# A nanobody on the helix and loop of a monooxygenase

The surface this nanobody covers is mainly a short helix and the loop that follows it, on an antibiotic biosynthesis monooxygenase from Pseudomonadota. The patch mixes small, hydrophobic and charged side chains with stretches of exposed backbone.

Target sequence: MFLAMNRFQVIKDKAGDFEAMWLGRDSDLPNNPGFVEFRLLRGPEHEDYILYASHTFWESEADFVTWTKSESFRKAHKNAGKASDPVTIGHPNFESFETLQTIGKSGG

Starting nanobody (VHH) sequence: QLQLVESGGGLVQAGGSLRLSCTASGSVEMMGWFRQGPGKEREFVAYIWIDSDRIYYADSVKGRFTISRDNAKNTLYLQMNSLKSEDTAVYYCAAKDEDNPFKPVWGKGTRVTVSS

Predicted complex (target, then binder):
């Protein structure tokens, strides 16, 4: 399994605006081949920002790369960088990981 | 499938009040209000994360609008006070189903008209 992760440094008084973007978002991400799971995560509060992360699991890196070239991806990112009042400090930090081990809950 | 039913819209004079309600037919993780004014794009108004009770308001309505819930009726309320003409819009309830969080569910909308 392949994990694509974005880490966002969200401006504290803009955290509500950041989260509201996810409420109204209409995305066909789950319909893309190889998609496994998505999580939006609210992390710790720091002095100047709140950490947020998105976790997107794919069956393979190839499936992720195929998605980045799709119309689905282009539509989701067509307005990137056009906000006149940004909600994050800088750009998201993108990181990716190969899964080496998965341990589920016992009994399930 | 998740369904949302709004009510409570109407005509009101500037400075007046209205209360909107939205009833969800099933479990939701996030629920809130958007609005679309004449010739404008849809914009967020307020939302709540159901499990944590974390609430956020758009700057334009902060201090004038209040979200509350009736968990027994699975209903979200929006109390709108000190209404202004720029609050005139169709107000839409929106929710994220915990089983399909990538496609928001929208109500049909309820019209609010604020006259001067």
């Amino acid at each position: 399994m392949f994990l694509a992760m974005n880490r966002f440094q969200v401006i504290k008084d803009k955290a509500g605006d950041f989260e509201a973007m996810w409420l109204g978002r209409d995305s066909d991400l789950p319909n893309n081949p190889g998609f496994v799971e998505f999580r939006l995560l609210r992390g710790p509060e720091h002095e100047d920002y709140i950490l947020y992360a998105s976790h997107t699991f794919w069956e393979s890196e190839a499936d992720f790369v195929t998605w980045t070239k799709s119309e689905s991806f282009r539509k989701a990112h067509k307005n990137a960088g056009k906000a006149s009042d940004p909600v994050t400090i800088g750009h998201p930090n993108f990181e990716s990981f190969e899964t080496l081990q998965t341990i589920g809950k016992s009994g399930g | 499938q998740l369904q949302l039913v709004e009510s409570g819209g109407g005509l009101v004079q500037a400075g007046g009040s209205l209360r909107l309600s939205c009833t969800a037919s099933g479990s939701v993780e996030m629920m809130g209000w958007f609005r679309q004014g004449p010739g404008k794009e849809r914009e967020f108004v307020a939302y709540i994360w159901i499990d944590s009770d974390r609430i956020y308001y758009a700057d334009s309505v902060k201090g004038r609008f209040t979200i509350s819930r009736d968990n027994a009726k699975n209903t979200l309320y929006l109390q709108m006070n000190s209404l202004k003409s720029e609050d005139t819009a169709v107000y839409y309830c929106a929710a994220k189903d915990e089983d399909n969080p990538f496609k928001p569910v929208w109500g049909k909308g309820t019209r609010v008209t604020v006259s001067s």

All structures and outcomes here come from a structure prediction model, and real binding may differ.

Residues are numbered sequentially along each chain, not by an antibody scheme. Target residues are always introduced as such, and all others belong to the binder. Each design is made from, and compared with, the best one so far, called the template.

## Along the target loop

Q: What do Val28Thr, Met30Ile and Pro104Thr do to the starting nanobody?

A: The design is predicted to bind more tightly and becomes the template. Pro104, in the binder's CDR3 loop, rests against target Arg25 and Asp26. Thr104 instead hydrogen-bonds to the backbone of target Leu23 and Arg25, while its own backbone bonds to target Asp26. Ile30 touches target Leu23 as methionine does, and position 28 makes no lasting contact. Nearby, Lys96 and Phe102 gain packing, while Lys103 loses its salt bridge to target Asp26.

Threonine supplies a hydroxyl and a backbone NH that proline lacks. That is a plausible source of the gain, although the three mutations share the credit.

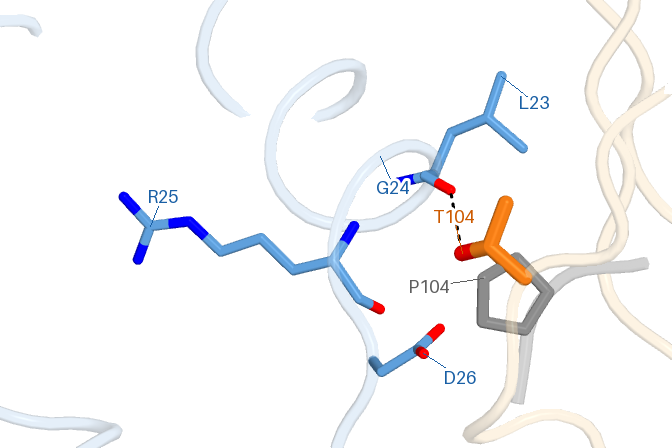
Pro104Thr beside target Leu23, Arg25 and Asp26, with the old side chain gray, the new one orange and target residues blue. Throughout, dashed lines are the polar contacts of just the one model drawn; the text goes by what most predictions agree on, which may be fewer bonds.

Q: How does Lys96Ile fare?

A: It is predicted to bind far more weakly, so the template stays. Lys96 hydrogen-bonds to the backbone of target Trp22 and Arg25 and lies against target Trp22 and Leu23. Isoleucine has neither the reach nor the amino group for those bonds, which may explain the loss, but the model cannot place this design reliably.

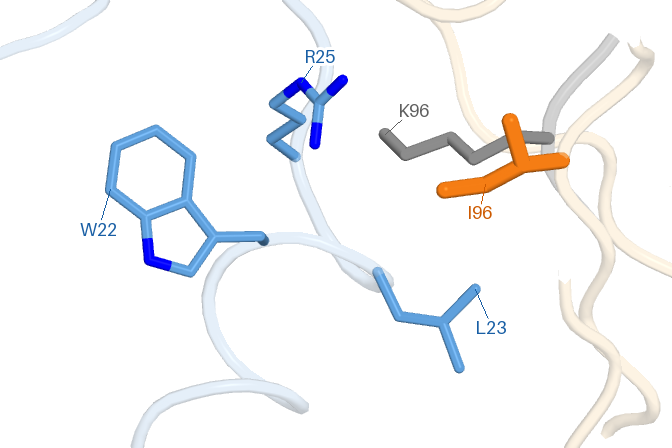
Lys96Ile with target Trp22, Leu23 and Arg25.

Q: What follows from Phe102His?

A: This design is predicted to bind better, and His102 is carried forward. Phe102 touches target Trp22, Ser27, Leu29, Pro30, Phe35 and Phe38. Histidine keeps only the packing against target Pro30 and the main-chain hydrogen bond with target Ser27. Ala94 and Lys96 also lose some packing. The contacts do not explain the gain, though a smaller, more polar ring may suit this spot.

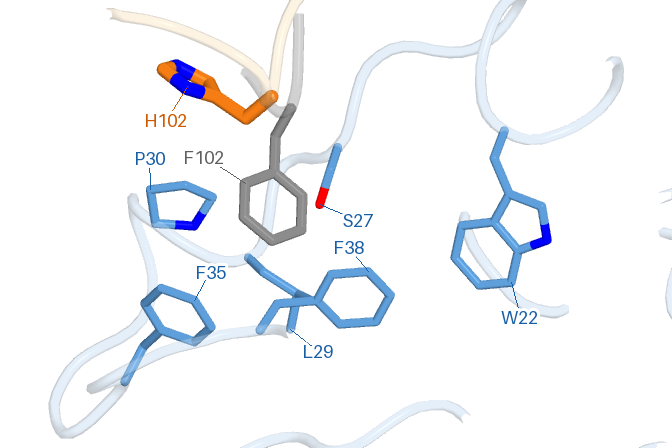
Phe102His with target Trp22, Ser27, Leu29, Pro30, Phe35 and Phe38.

Q: What is the effect of Thr104Leu?

A: Predicted binding is much worse, and threonine stays. Leucine has no hydroxyl to bond with the backbone of target Leu23 and Arg25, and its bulk may crowd the loop. Both points are inferences, since no dependable binding geometry emerges.

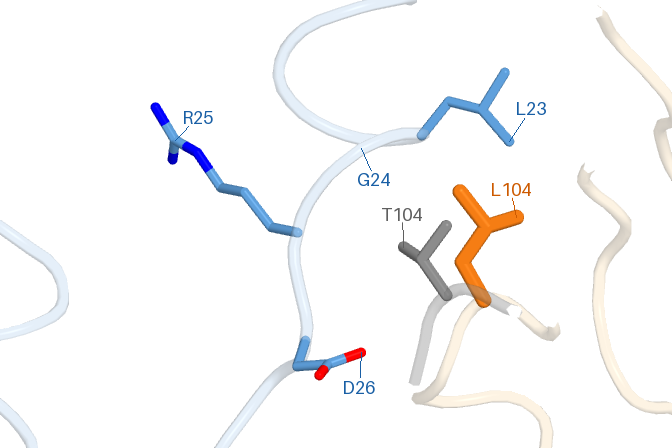
Thr104Leu with target Leu23 through Asp26.

Q: How do Lys96Phe, His102Tyr and Lys103Arg fare together?

A: They are predicted to make the nanobody bind far more weakly, and none is kept. In the template, these positions hold the target's backbone at Trp22, Arg25 and Ser27 and touch its Leu23, Asp26 and Pro30. The new complex is too uncertain to read. Losing the lysine's amino group, as in Lys96Ile, could be enough, but the other mutations may contribute.

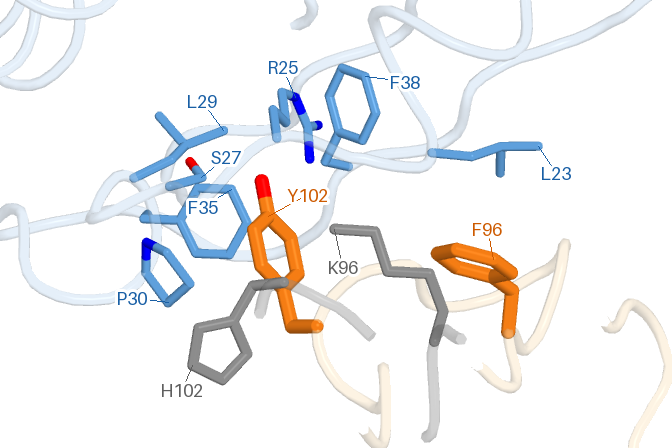
His102Tyr and Lys96Phe with target residues including Leu23, Arg25, Ser27 and Pro30.

Q: What about Lys96Arg, Asn100Tyr, His102Phe and Thr104Ala?

A: This combination is predicted to bind much worse and is set aside. Arg96 keeps lysine's hydrogen bonds and adds one to the backbone of target Leu23. Phe102 adds packing against target Ser27 and Phe35, and position 100 stays out of steady contact. Ala104 retains the main-chain bond to target Asp26 but loses the hydroxyl's bonds. That loss and the reversal of Phe102His are likely contributors, though this design cannot separate the effects.

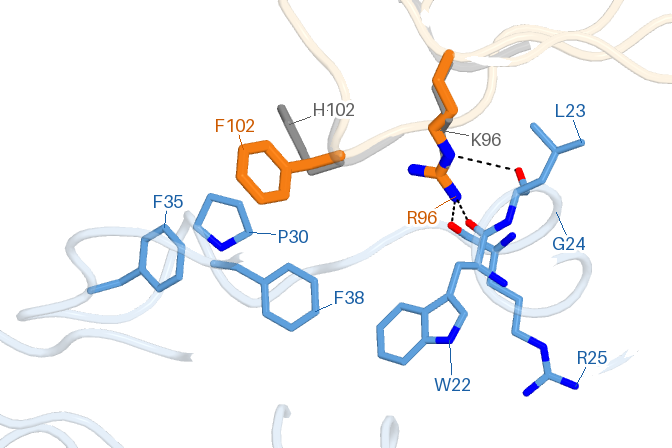
His102Phe and Lys96Arg with target Trp22 through Arg25, Pro30, Phe35 and Phe38.

## Across the target helix

Q: What happens with Tyr47Arg, Arg54Asp, Ala94Leu and Ala95Val?

A: The result is predicted to bind far more weakly, leaving the template unchanged. Tyr47 lies across target Gly16, Glu19, Ala20 and Leu23, hydrogen-bonding to the glycine's backbone and to the glutamate. Arg47 forms a salt bridge with target Glu19 but packs only against target Leu23. Asp54 gives up Arg54's salt bridge to that glutamate, and Trp49 loses its hydrogen bond to it. Leu94 sits more firmly against target Leu23, while Val95 has no stable contact.

Relieving the closeness of Arg54 to the like-charged target Arg42 does not appear to make up for the disruption along the helix.

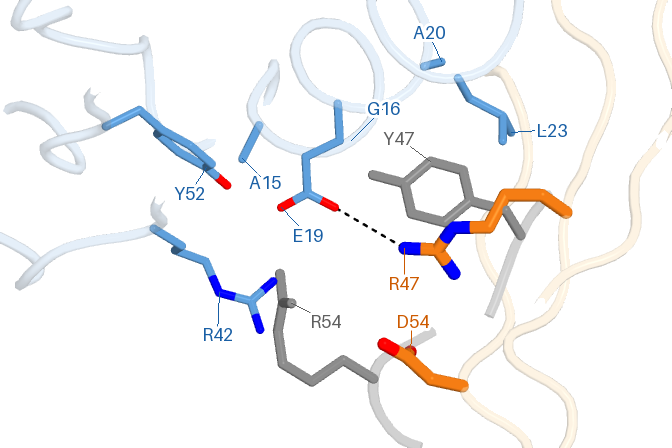
Tyr47Arg and Arg54Asp with target residues including Gly16, Glu19, Leu23 and Arg42.

Q: What does Tyr47Lys do alone?

A: It is predicted to bind worse and is not adopted. Lysine touches the same helix residues as tyrosine and turns the hydrogen bond with target Glu19 into a salt bridge, but loses the bond to the backbone of target Gly16. A flexible, charged side chain may be a poor cover for target Ala20 and Leu23, since a salt bridge does not always repay the cost of taking a charge out of water.

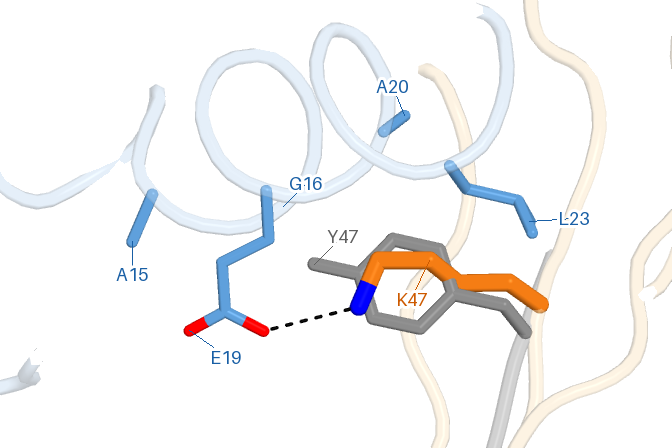
Tyr47Lys with target Ala15, Gly16, Glu19, Ala20 and Leu23.

## The rim and neighboring contacts

Q: How does a design with Asp51Glu, Glu98Lys, Asp99Tyr and Thr104Ser compare?

A: It is predicted to bind about as well as the template, which stays. Positions 51, 98 and 99 have no persistent contact before or after. Ser104 reproduces threonine's bonds to target Leu23, Arg25 and Asp26, and Ala94 regains packing against target Leu23. This fits the idea that a small hydroxyl side chain is what matters at 104.

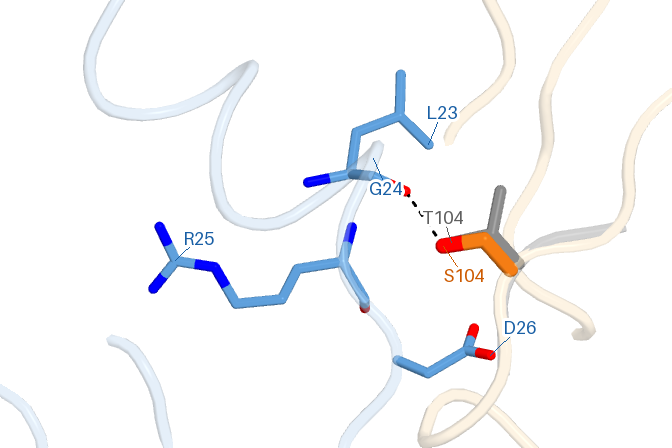
Thr104Ser with target Leu23 through Asp26.

Q: What comes of Glu29Leu, Trp49Tyr, Glu98Lys and Asn100Tyr?

A: Predicted binding is essentially unchanged, and the mutations are not kept. Tyr49 hydrogen-bonds to target Glu19 as Trp49 does, so one aromatic donor seems able to replace the other. Positions 29, 98 and 100 do not steadily engage the target in either form.

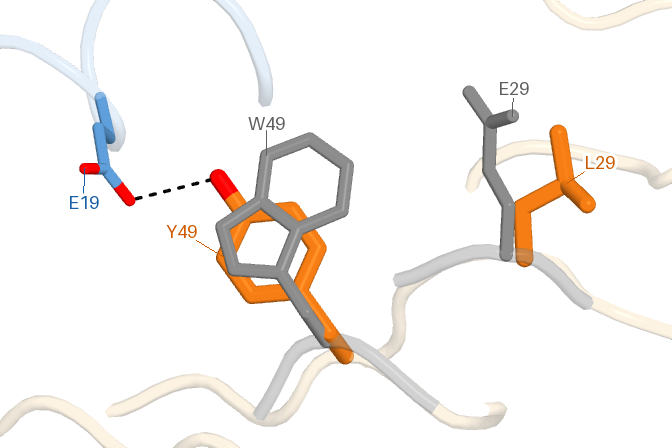
Trp49Tyr and Glu29Leu with target Glu19.

Q: What is the effect of Asp53Gly?

A: The design is predicted to bind about equally well, so Asp53 remains. Neither residue at this CDR2 position holds on to the target, which probably explains why removing the charge matters little.

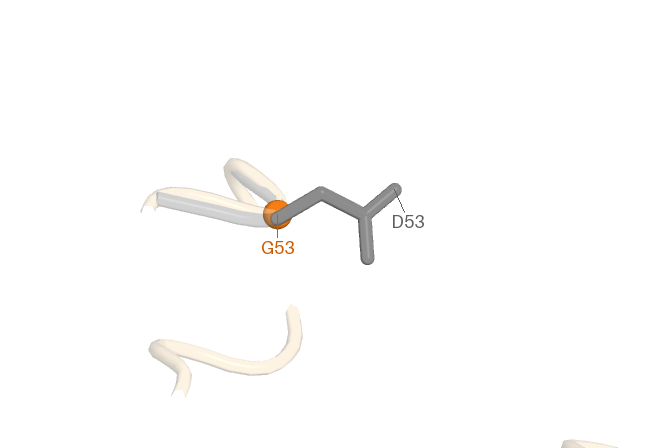
Asp53Gly, with no target residue near enough to be drawn.

Q: How do Glu29Leu, Asp51Glu, His102Phe and Thr104Ser fare?

A: With these, the nanobody is predicted to bind more weakly, and the template stands. Positions 29 and 51 remain out of steady contact, and Ser104 preserves threonine's bonds. Phe102 adds contact with target Ser27, Phe35 and Phe38, yet it is the likeliest cause. The other mutations each appear in neutral designs, and histidine outperforms phenylalanine when that is the only difference.

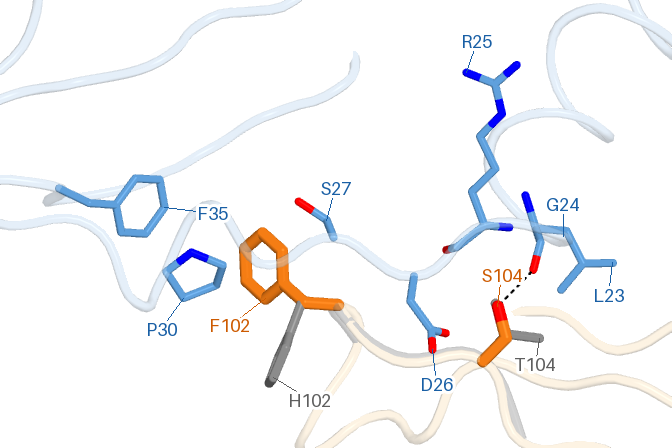
His102Phe and Thr104Ser with target Leu23 through Ser27, Pro30 and Phe35.

## From helix to loop

Q: What happens with Glu29Leu, Tyr47Ile, Asp97His and Pro101Ser?

A: This design is predicted to bind more tightly, and all four mutations enter the template. Ile47 packs against target Glu19, Ala20 and Leu23, giving up tyrosine's hydrogen bonds and its contact with target Gly16. Tyr56 now hydrogen-bonds to target Glu19, and Ala94 and Thr104 settle against target Leu23.

A compact hydrophobic residue at 47 may let its neighbors fit the helix more closely. Positions 29, 97 and 101 make no lasting contact, but they could alter the binder's loops, so Ile47 cannot take sole credit.

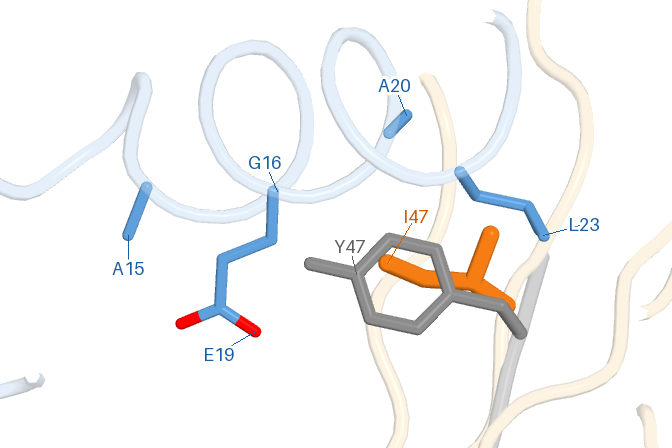
Tyr47Ile with target Ala15, Gly16, Glu19, Ala20 and Leu23.

Q: What do Trp49Lys, Arg54Glu, His102Arg and Thr104His do?

A: The design is predicted to bind far worse and is dropped. It has no trustworthy docked position, so only the old contacts offer clues. Trp49 and Arg54 both bond to target Glu19, which a glutamate at 54 could repel. At the target loop, arginine replaces the ring against target Pro30, and histidine replaces the small hydroxyl side chain at 104.

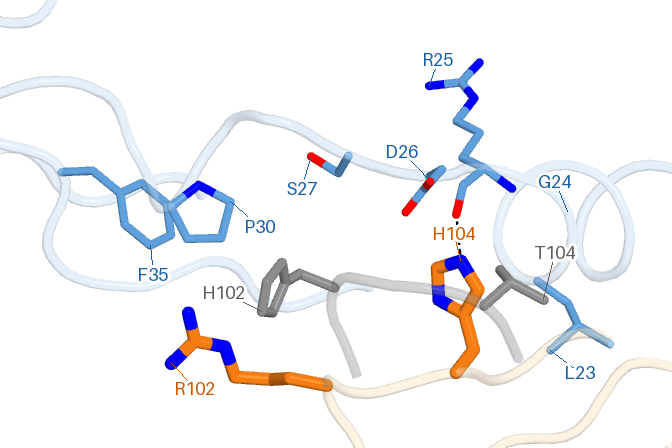
Thr104His and His102Arg with target Leu23 through Ser27, Pro30 and Phe35.

Q: What about Arg54Gln, His102Ser, Lys103Asn and Thr104Tyr?

A: Much weaker binding is predicted, and the template is retained. Gln54 cannot form the salt bridge to target Glu19, while Ser102 and Asn103 offer less surface to target Pro30 and Asp26. Tyr104 has a hydroxyl, but probably holds it too far out to mimic threonine. The model does not settle on a clear arrangement, so these explanations are tentative.

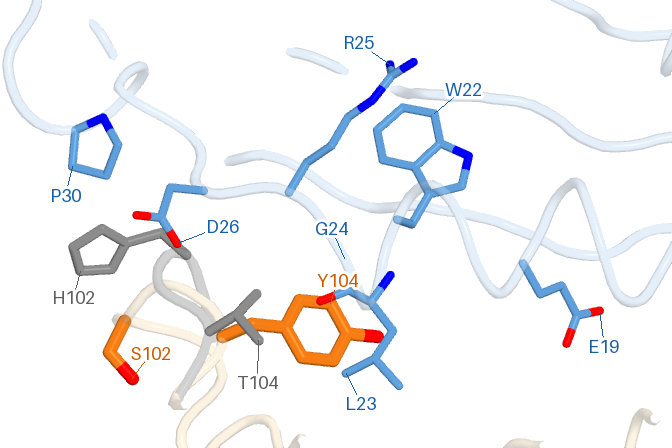
Thr104Tyr and His102Ser, laid onto the earlier design's pose, with target Glu19, Trp22 through Asp26, and Pro30.

Q: How does Lys96Arg fare alone?

A: It is predicted to bind more weakly, so lysine stays. In this template, Lys96 touches target Leu23 and bonds to the backbone of target Arg25. Arginine keeps both contacts and adds a bond to the backbone of target Trp22. The contacts therefore do not account for the loss, although the broader guanidinium group may fit less comfortably.

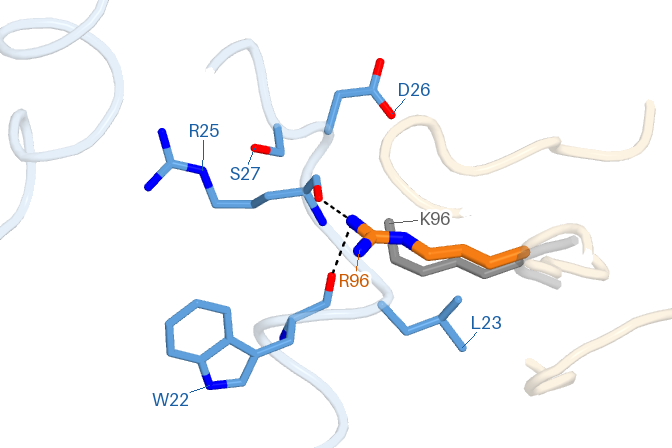
Lys96Arg with target Trp22, Leu23, Arg25, Asp26 and Ser27.

## The whole interface

The best design carries Val28Thr, Glu29Leu, Met30Ile, Tyr47Ile, Asp97His, Pro101Ser, Phe102His and Pro104Thr. It is predicted to bind far better than the starting nanobody, with a confidently modelled interface.

Its sequence: QLQLVESGGGLVQAGGSLRLSCTASGSTLIMGWFRQGPGKEREFVAIIWIDSDRIYYADSVKGRFTISRDNAKNTLYLQMNSLKSEDTAVYYCAAKHEDNSHKTVWGKGTRVTVSS

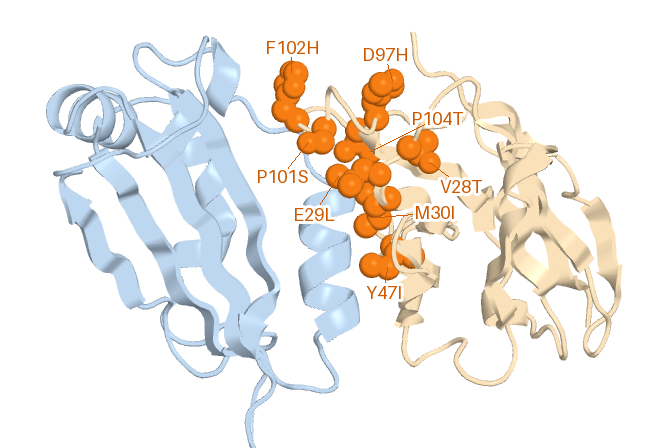
The final complex, with the target pale blue, the binder pale orange and side chains that differ from the start as orange spheres.

On the helix, the predictions favor a nonpolar cover for target Leu23, supplied by Ile30, Phe34, Ile47 and Ala94, with Phe44 over target Gly16, Asp17 and Ala20. Target Glu19 is met by Arg54 and the aromatic hydrogen-bond donors Trp49 and Tyr56, and tyrosine appears acceptable at 49. Designs that put a positive charge at 47 are predicted to bind worse. So are those that replace Arg54, though that change is never made alone.

On the loop, the predictions favor well-fitted hydrogen bonds to the target's backbone. That means lysine at 96, threonine or probably serine at 104, and histidine at 102, whose main chain pairs with target Ser27. They disfavor hydrophobic residues or arginine at 96, bulky residues at 104, and phenylalanine at 102 despite its wider contacts.